Side-chain changes in a minibinder against a DUF1036 domain-containing protein

A tryptophan on a strand of the target lay beneath a helix, a loop and the start of the next helix of an 81-residue minibinder. The target was a DUF1036 domain-containing protein from Rhodospirillales, possibly a single domain of it. All structures and binding effects described here were computed, and experiments might show otherwise.

Target sequence: MKIRSVAMAALTVAGVATVTAPAFAEYKVCNKTKQTTSVAVGYYDDKTPDGVENGVWVSEGWWNVDPGKCATPITGPLKVRYVYVYAEHPDGTGWTGENPFCVKDAEFTIRGNENCERRGFASKNFSEVDTGAEAKSYTTNLTDD

Starting binder sequence: VKSLPGLDYDSEAEFEAALAGFELTDDEREMIERVRAGRFSEEEVREFLIRAMATTTDPERFHELRRLLWAAVRRARRRRQ

Co-folded model of the target and the binder:
Amino acid sequence: MKIRSVAMAALTVAGVATVTAPAFAEYKVCNKTKQTTSVAVGYYDDKTPDGVENGVWVSEGWWNVDPGKCATPITGPLKVRYVYVYAEHPDGTGWTGENPFCVKDAEFTIRGNENCERRGFASKNFSEVDTGAEAKSYTTNLTDD
Amino acid sequence: VKSLPGLDYDSEAEFEAALAGFELTDDEREMIERVRAGRFSEEEVREFLIRAMATTTDPERFHELRRLLWAAVRRARRRRQ
Repeated sequence: MKIRSVAMAALTVAGVATVTAPAFAEYKVCNKTKQTTSVAVGYYDDKTPDGVENGVWVSEGWWNVDPGKCATPITGPLKVRYVYVYAEHPDGTGWTGENPFCVKDAEFTIRGNENCERRGFASKNFSEVDTGAEAKSYTTNLTDD
Repeated sequence: VKSLPGLDYDSEAEFEAALAGFELTDDEREMIERVRAGRFSEEEVREFLIRAMATTTDPERFHELRRLLWAAVRRARRRRQ
């Protein structure tokens, strides 16, 4: 017999099951500007394939975020304190930092942040974002000025 | 071109405590000592950090190293004035 043991129903009551709900600790980017913004994110992936001892820096893009809208580039759970973000408007202005990652002019997930041009990619400098110590949701707001 | 806000230390005492509590490798110690003595270029610091980023196995430690090193650079710059 397959039961959805909906423990919650049982207890509701009292609400006492302090069930730790799954945390959806997401990373969100909201465009508070008047132009569409193309967003890429970077992060360290510590899932090591057999025979590889180090993790790898990964970049992903693009999320095209209209004025007043948000995207959720990392749906969670967010398990890293530092995330990296690059964003630009169609006119070439935007947000940069000092942390290089590879990108390309299409939807991408790129593993490794070195030798971008040799690998047929471009390199962009991402800003680091401190999302805090514990798996919590975090939002970066991109603003004019 | 805009940057997102960076982090620095609120005081010299906080910076010195953070630096003293950080277990540096020999190469990292040498770089910080050169910076504090004014014997550096910002390009050298940037290249050092790019290599550290590419080889790290502990990204949170890498972030703290980066924070310490740029804080040292900012302090060395103020002394040059």

That tryptophan, Trp57, met the binder's Met53, Thr56 and Pro59. The binder's fourth helix ran on past the target's Arg81, Tyr82, Glu128 and Glu98, while its N-terminal loop lay along target Gly94 to Thr96. Each round altered the current lead, initially the starting design, and was compared with it.

Round 1 tested Glu60Asp, and the predicted outcome was no change in affinity. On the binder's fourth helix, Glu60 had rested against the target's Arg81 and Tyr82. The shorter aspartate only grazed these and Val80, and the binder's His63 lost its hydrogen bond to target Glu128. Keeping a negative charge near Arg81 may have been enough. The change was not kept.

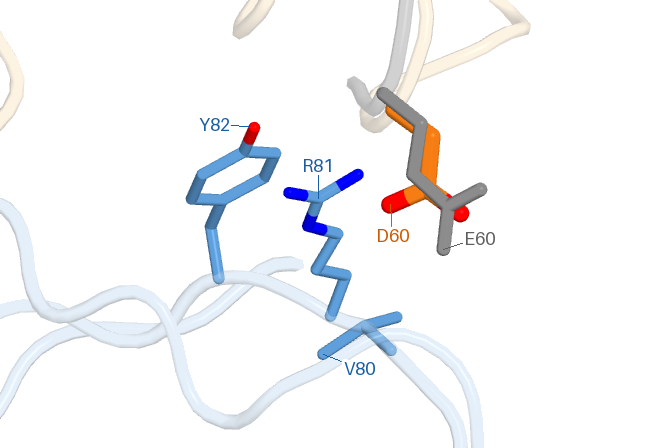
Glu60Asp beside target Val80, Arg81 and Tyr82, with the old side chain gray, the new one orange and target residues blue. Here and below, any dashes link polar atoms that lie close in one sampled model; the text follows the consensus of the predictions, so the two can differ.

In round 2, Glu60Phe was likely a major setback. The variant could not be placed reliably on the target, so its contacts were unknown. Exchanging the acid beside target Arg81 for a bulky ring plausibly removed a favorable charge and crowded the site. It was discarded.

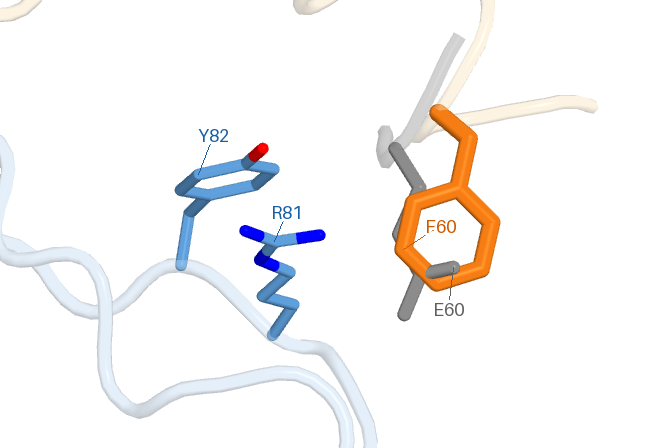
Glu60Phe with target Arg81 and Tyr82.

In round 3, Ala54Leu was predicted to leave the binder sticking about as tightly as before. Leucine, on the third helix, leaned on target Glu114 as alanine had, and the binder's Leu7 picked up target Glu128. The added bulk found no new partner, and the current lead stood.

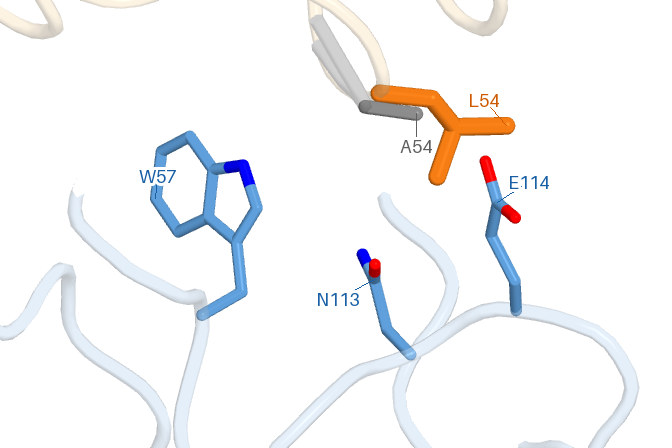
Ala54Leu with target Trp57, Asn113 and Glu114.

In the His63Met variant of round 4, the modelled interaction was weakened. His63, on the fourth helix, had both contacted and hydrogen-bonded to the target's Tyr82 and Glu128. Methionine cannot readily make such bonds, a possible reason for the decline, although its placement was uncertain. The change was dropped.

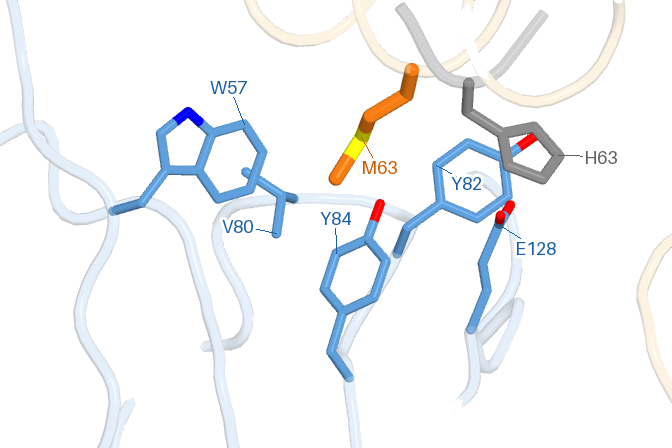
His63Met among target Trp57, Val80, Tyr82, Tyr84 and Glu128.

The Glu60Arg substitution in round 5 sharply reduced predicted affinity. No dependable arrangement of the complex emerged, but a long, positive side chain replacing an acid next to target Arg81 would be expected to repel it. Glutamate stayed.

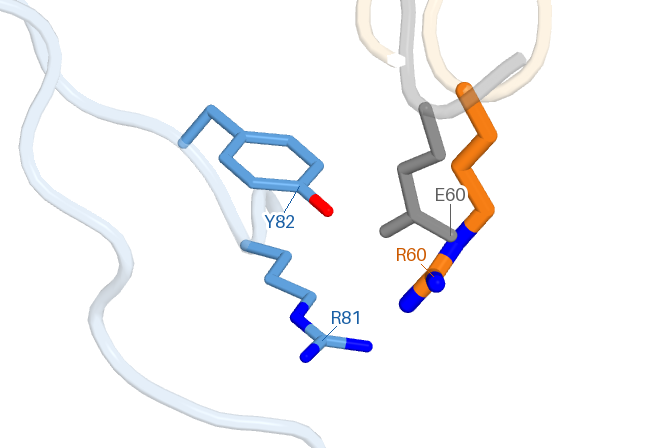
Glu60Arg with target Arg81 and Tyr82.

For Met53Tyr in round 6, the predicted outcome was a large loss of affinity. Met53, on the third helix, had nestled against target Trp57, Asn99 and Phe101, with its backbone hydrogen-bonded to Trp57. The variant's position was unresolved, but a rigid ring probably could not follow the contour that flexible methionine filled. It was set aside.

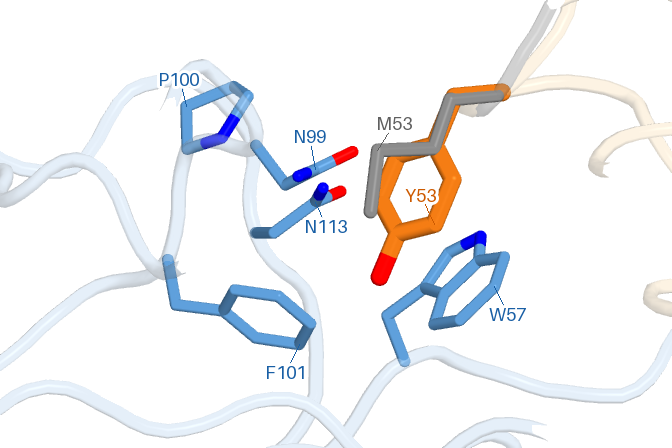
Met53Tyr laid onto the earlier design's pose, with target Trp57, Asn99, Pro100, Phe101 and Asn113.

In round 7, Thr56Ser was likely a setback. In the loop between the third and fourth helices, Thr56 had lain against target Trp57 and made a backbone hydrogen bond to target Tyr44. Serine lacks threonine's methyl group, which may have supported the packing or the loop's shape; the modelled complex was too uncertain to tell. Threonine was retained.

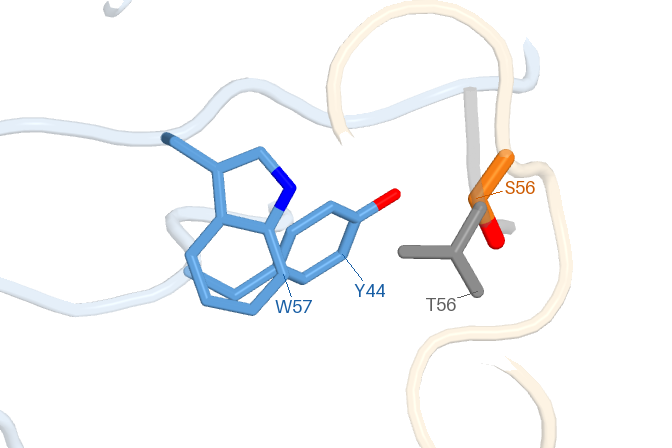
Thr56Ser with target Tyr44 and Trp57.

Round 8 combined Ser3Asp + Glu60Ala, which was predicted to make the binder stick far less tightly. Ser3, in the N-terminal loop, had only brushed target Thr96, whereas Glu60 lay against target Arg81 and Tyr82. No trustworthy binding geometry was obtained. Losing the acid would fit the earlier results at position 60, but neither change was tested alone, and neither was kept.

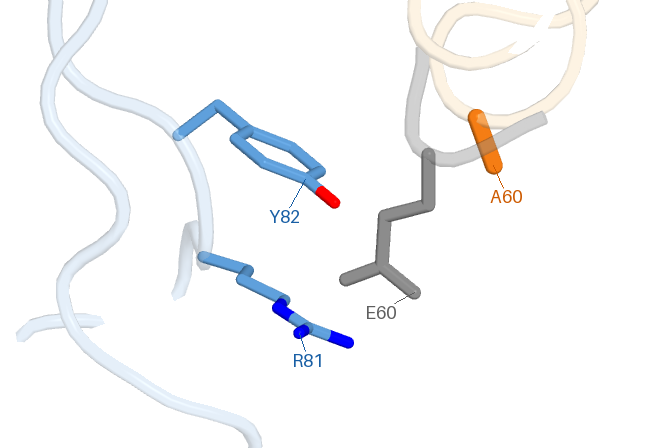
Glu60Ala with target Arg81 and Tyr82.

In the Ala54Met variant of round 9, the computed interaction was strengthened. Methionine kept alanine's contact with target Glu114 and extended to Asn113, suggesting that an unbranched chain could reach where leucine had not. Elsewhere, the binder's Leu7 met target Asp130 and its Arg46 met Glu98, although its Pro59 left Trp57 and its Arg67 approached the like-charged Arg81. This variant became the current lead.

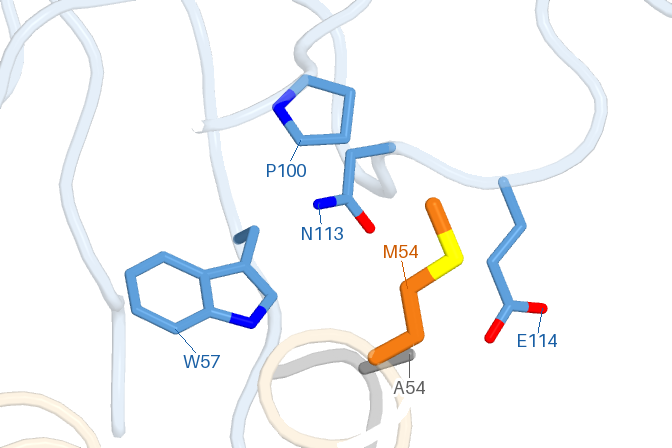
Ala54Met with target Trp57, Pro100, Asn113 and Glu114.

The Arg66Ser substitution in round 10 enhanced predicted affinity. Arg66, on the fourth helix, had formed a salt bridge with target Glu128, whereas serine scarcely reached Glu128 or Asn99, so the local contacts did not explain the gain. The binder may have settled differently: its Leu7 gained target Glu128, its Thr56 packed against Tyr44, and its Met54 backbone bonded to Asn54. Meanwhile its Arg46, Met53 and Met54 lost target Glu98, Asn99 and Asn113, respectively. The change was carried forward.

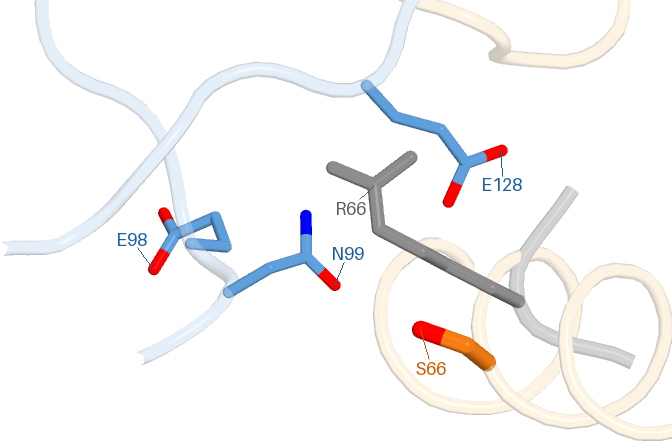
Arg66Ser with target Glu98, Asn99 and Glu128.

Round 11 applied Glu60Asp to this new lead, and the predicted outcome was essentially unchanged affinity. Glutamate by then made only glancing contact with target Arg81, and aspartate rested on Tyr82 instead. The two acids again appeared interchangeable, and the current lead remained.

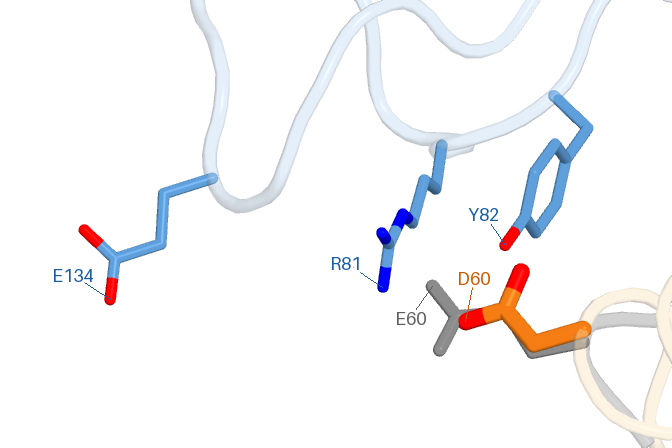
Glu60Asp with target Arg81, Tyr82 and Glu134.

In round 12, His63Ser was likely an improvement. Histidine in this lead touched target Tyr82 and Glu128 but no longer hydrogen-bonded to them. Serine kept the Tyr82 contact and formed a hydrogen bond to target Tyr84. The binder's Glu60 also gained packing and a salt bridge with target Arg81, and its Glu64 reached Tyr82. A small polar residue may have let the helix seat more closely, which methionine would not have offered. Ser63 joined the current lead.

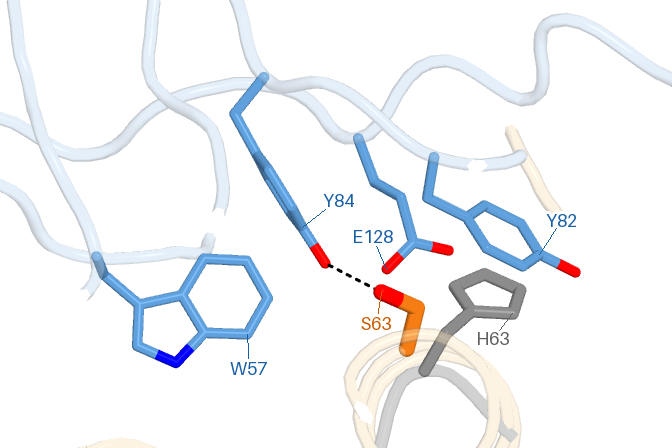
His63Ser with target Trp57, Tyr82, Tyr84 and Glu128.

In round 13, Met53Leu was predicted to loosen the binder's hold greatly. Methionine had been lodged among target Trp57, Phe101 and Asn113, and the leucine variant gave no credible placement. Together with the tyrosine result, this suggested that the site needed a slender, flexible chain and that hydrophobicity alone was insufficient. Met53 stayed.

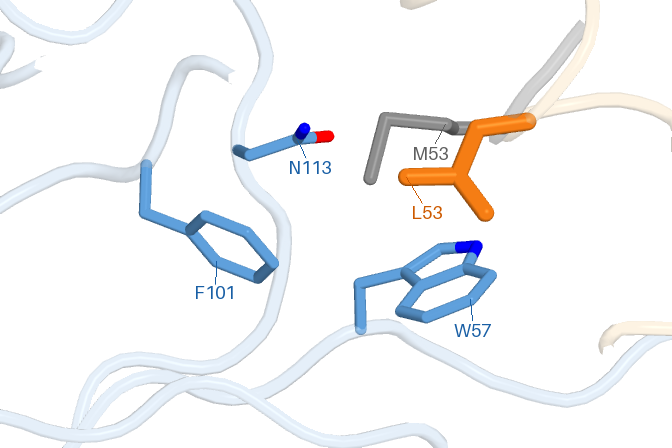
Met53Leu laid onto the earlier design's pose, with target Trp57, Phe101 and Asn113.

In the Val1Ser + Glu60Asp variant of round 14, the modelled interaction was strengthened. At the N-terminus, valine's contact with target Thr96 gave way to a hydrogen bond from serine to the target's Gly94 backbone. Asp60 gave up glutamate's salt bridge to target Arg81 and its Tyr82 contact, but lay against Val80 and Arg81 and bonded to the Arg81 backbone. The binder's Thr56 gained hydrogen bonds to target Gly55 and Trp57, and its Pro59 reached Val80, while Met53 lost its backbone bond to Trp57. Aspartate alone had been neutral in earlier leads, but neither change was isolated in this one, so the gain could be assigned only to the pair. Both were kept.

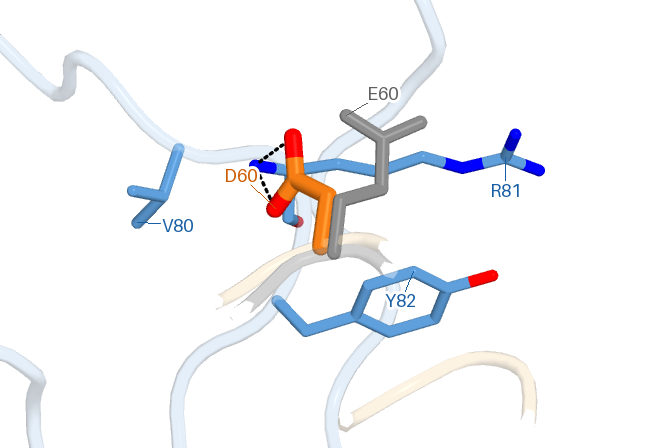
Glu60Asp with target Val80, Arg81 and Tyr82.

The Pro59Asn substitution in round 15 greatly reduced predicted affinity. At the start of the fourth helix, proline had fitted against target Tyr44, Trp57 and Val80; asparagine retained the aromatic contacts but lost Val80. The binder's Thr56 lost its backbone bond to target Gly55, its Arg46 left Pro100 and its Ile50 left Glu114, though Met53 regained its bond to Trp57. Proline's nonpolar ring probably both suited this patch and stiffened the adjoining loop. The change was rejected.

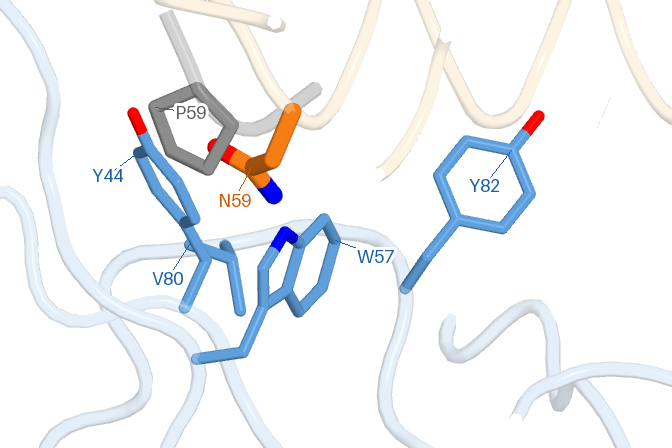
Pro59Asn with target Tyr44, Trp57, Val80 and Tyr82.

For Trp70Tyr in round 16, the predicted outcome was no appreciable change in affinity. Further along the fourth helix, either ring lay against target Glu98, so the smaller aromatic appeared sufficient. New contacts from the binder's Ser1, Arg46 and Leu49 to target Thr96, Ser123 and Asn99, respectively, brought no evident benefit. Trp70 was retained.

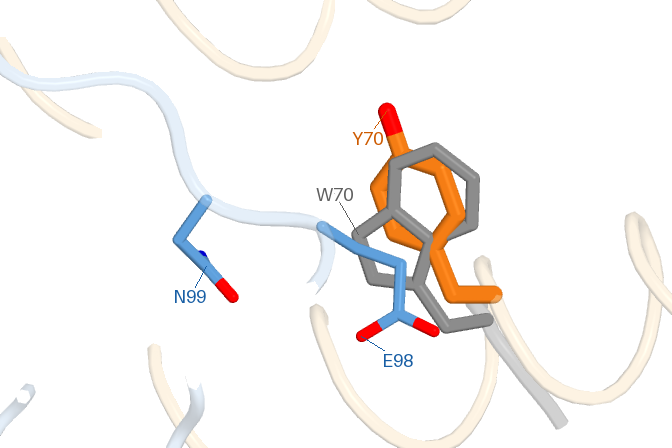
Trp70Tyr with target Glu98 and Asn99.

The best design overall was that of round 14, carrying Val1Ser + Ala54Met + Glu60Asp + His63Ser + Arg66Ser. It was predicted to bind far better than the starting design, and its interface was modelled with confidence.

Final binder sequence: SKSLPGLDYDSEAEFEAALAGFELTDDEREMIERVRAGRFSEEEVREFLIRAMMTTTDPDRFSELSRLLWAAVRRARRRRQ

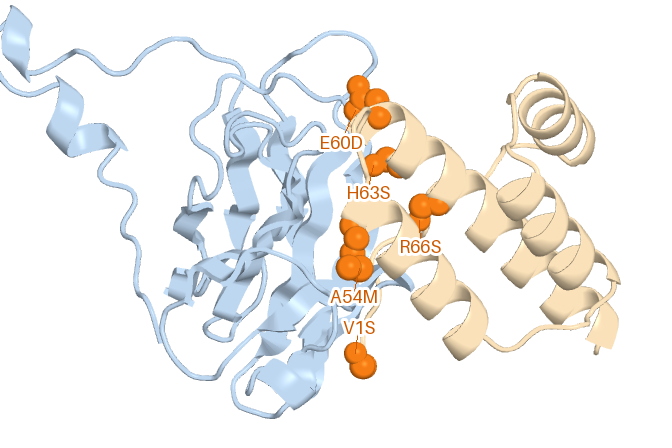
The final complex, with the target pale blue, the binder pale orange and side chains that differ from the start as orange spheres.

For this target, the predictions favored a closely fitted cover over Trp57 and its neighbors Tyr44, Val80 and Phe101, supplied by flexible methionine at binder position 53, threonine at 56 and proline at 59. They also favored methionine at 54 against target Glu114, either acid at 60 beside Arg81, and small, polar serines at 63 and 66, which in the final model bonded to target Tyr84 and Asn99. Either tryptophan or tyrosine served at 70, and serine at 1, near the target's Gly94 backbone, was supported only together with Asp60. The changes to avoid were branched or aromatic replacements at 53, serine at 56, asparagine at 59, an aromatic or positive side chain at 60, and methionine at 63.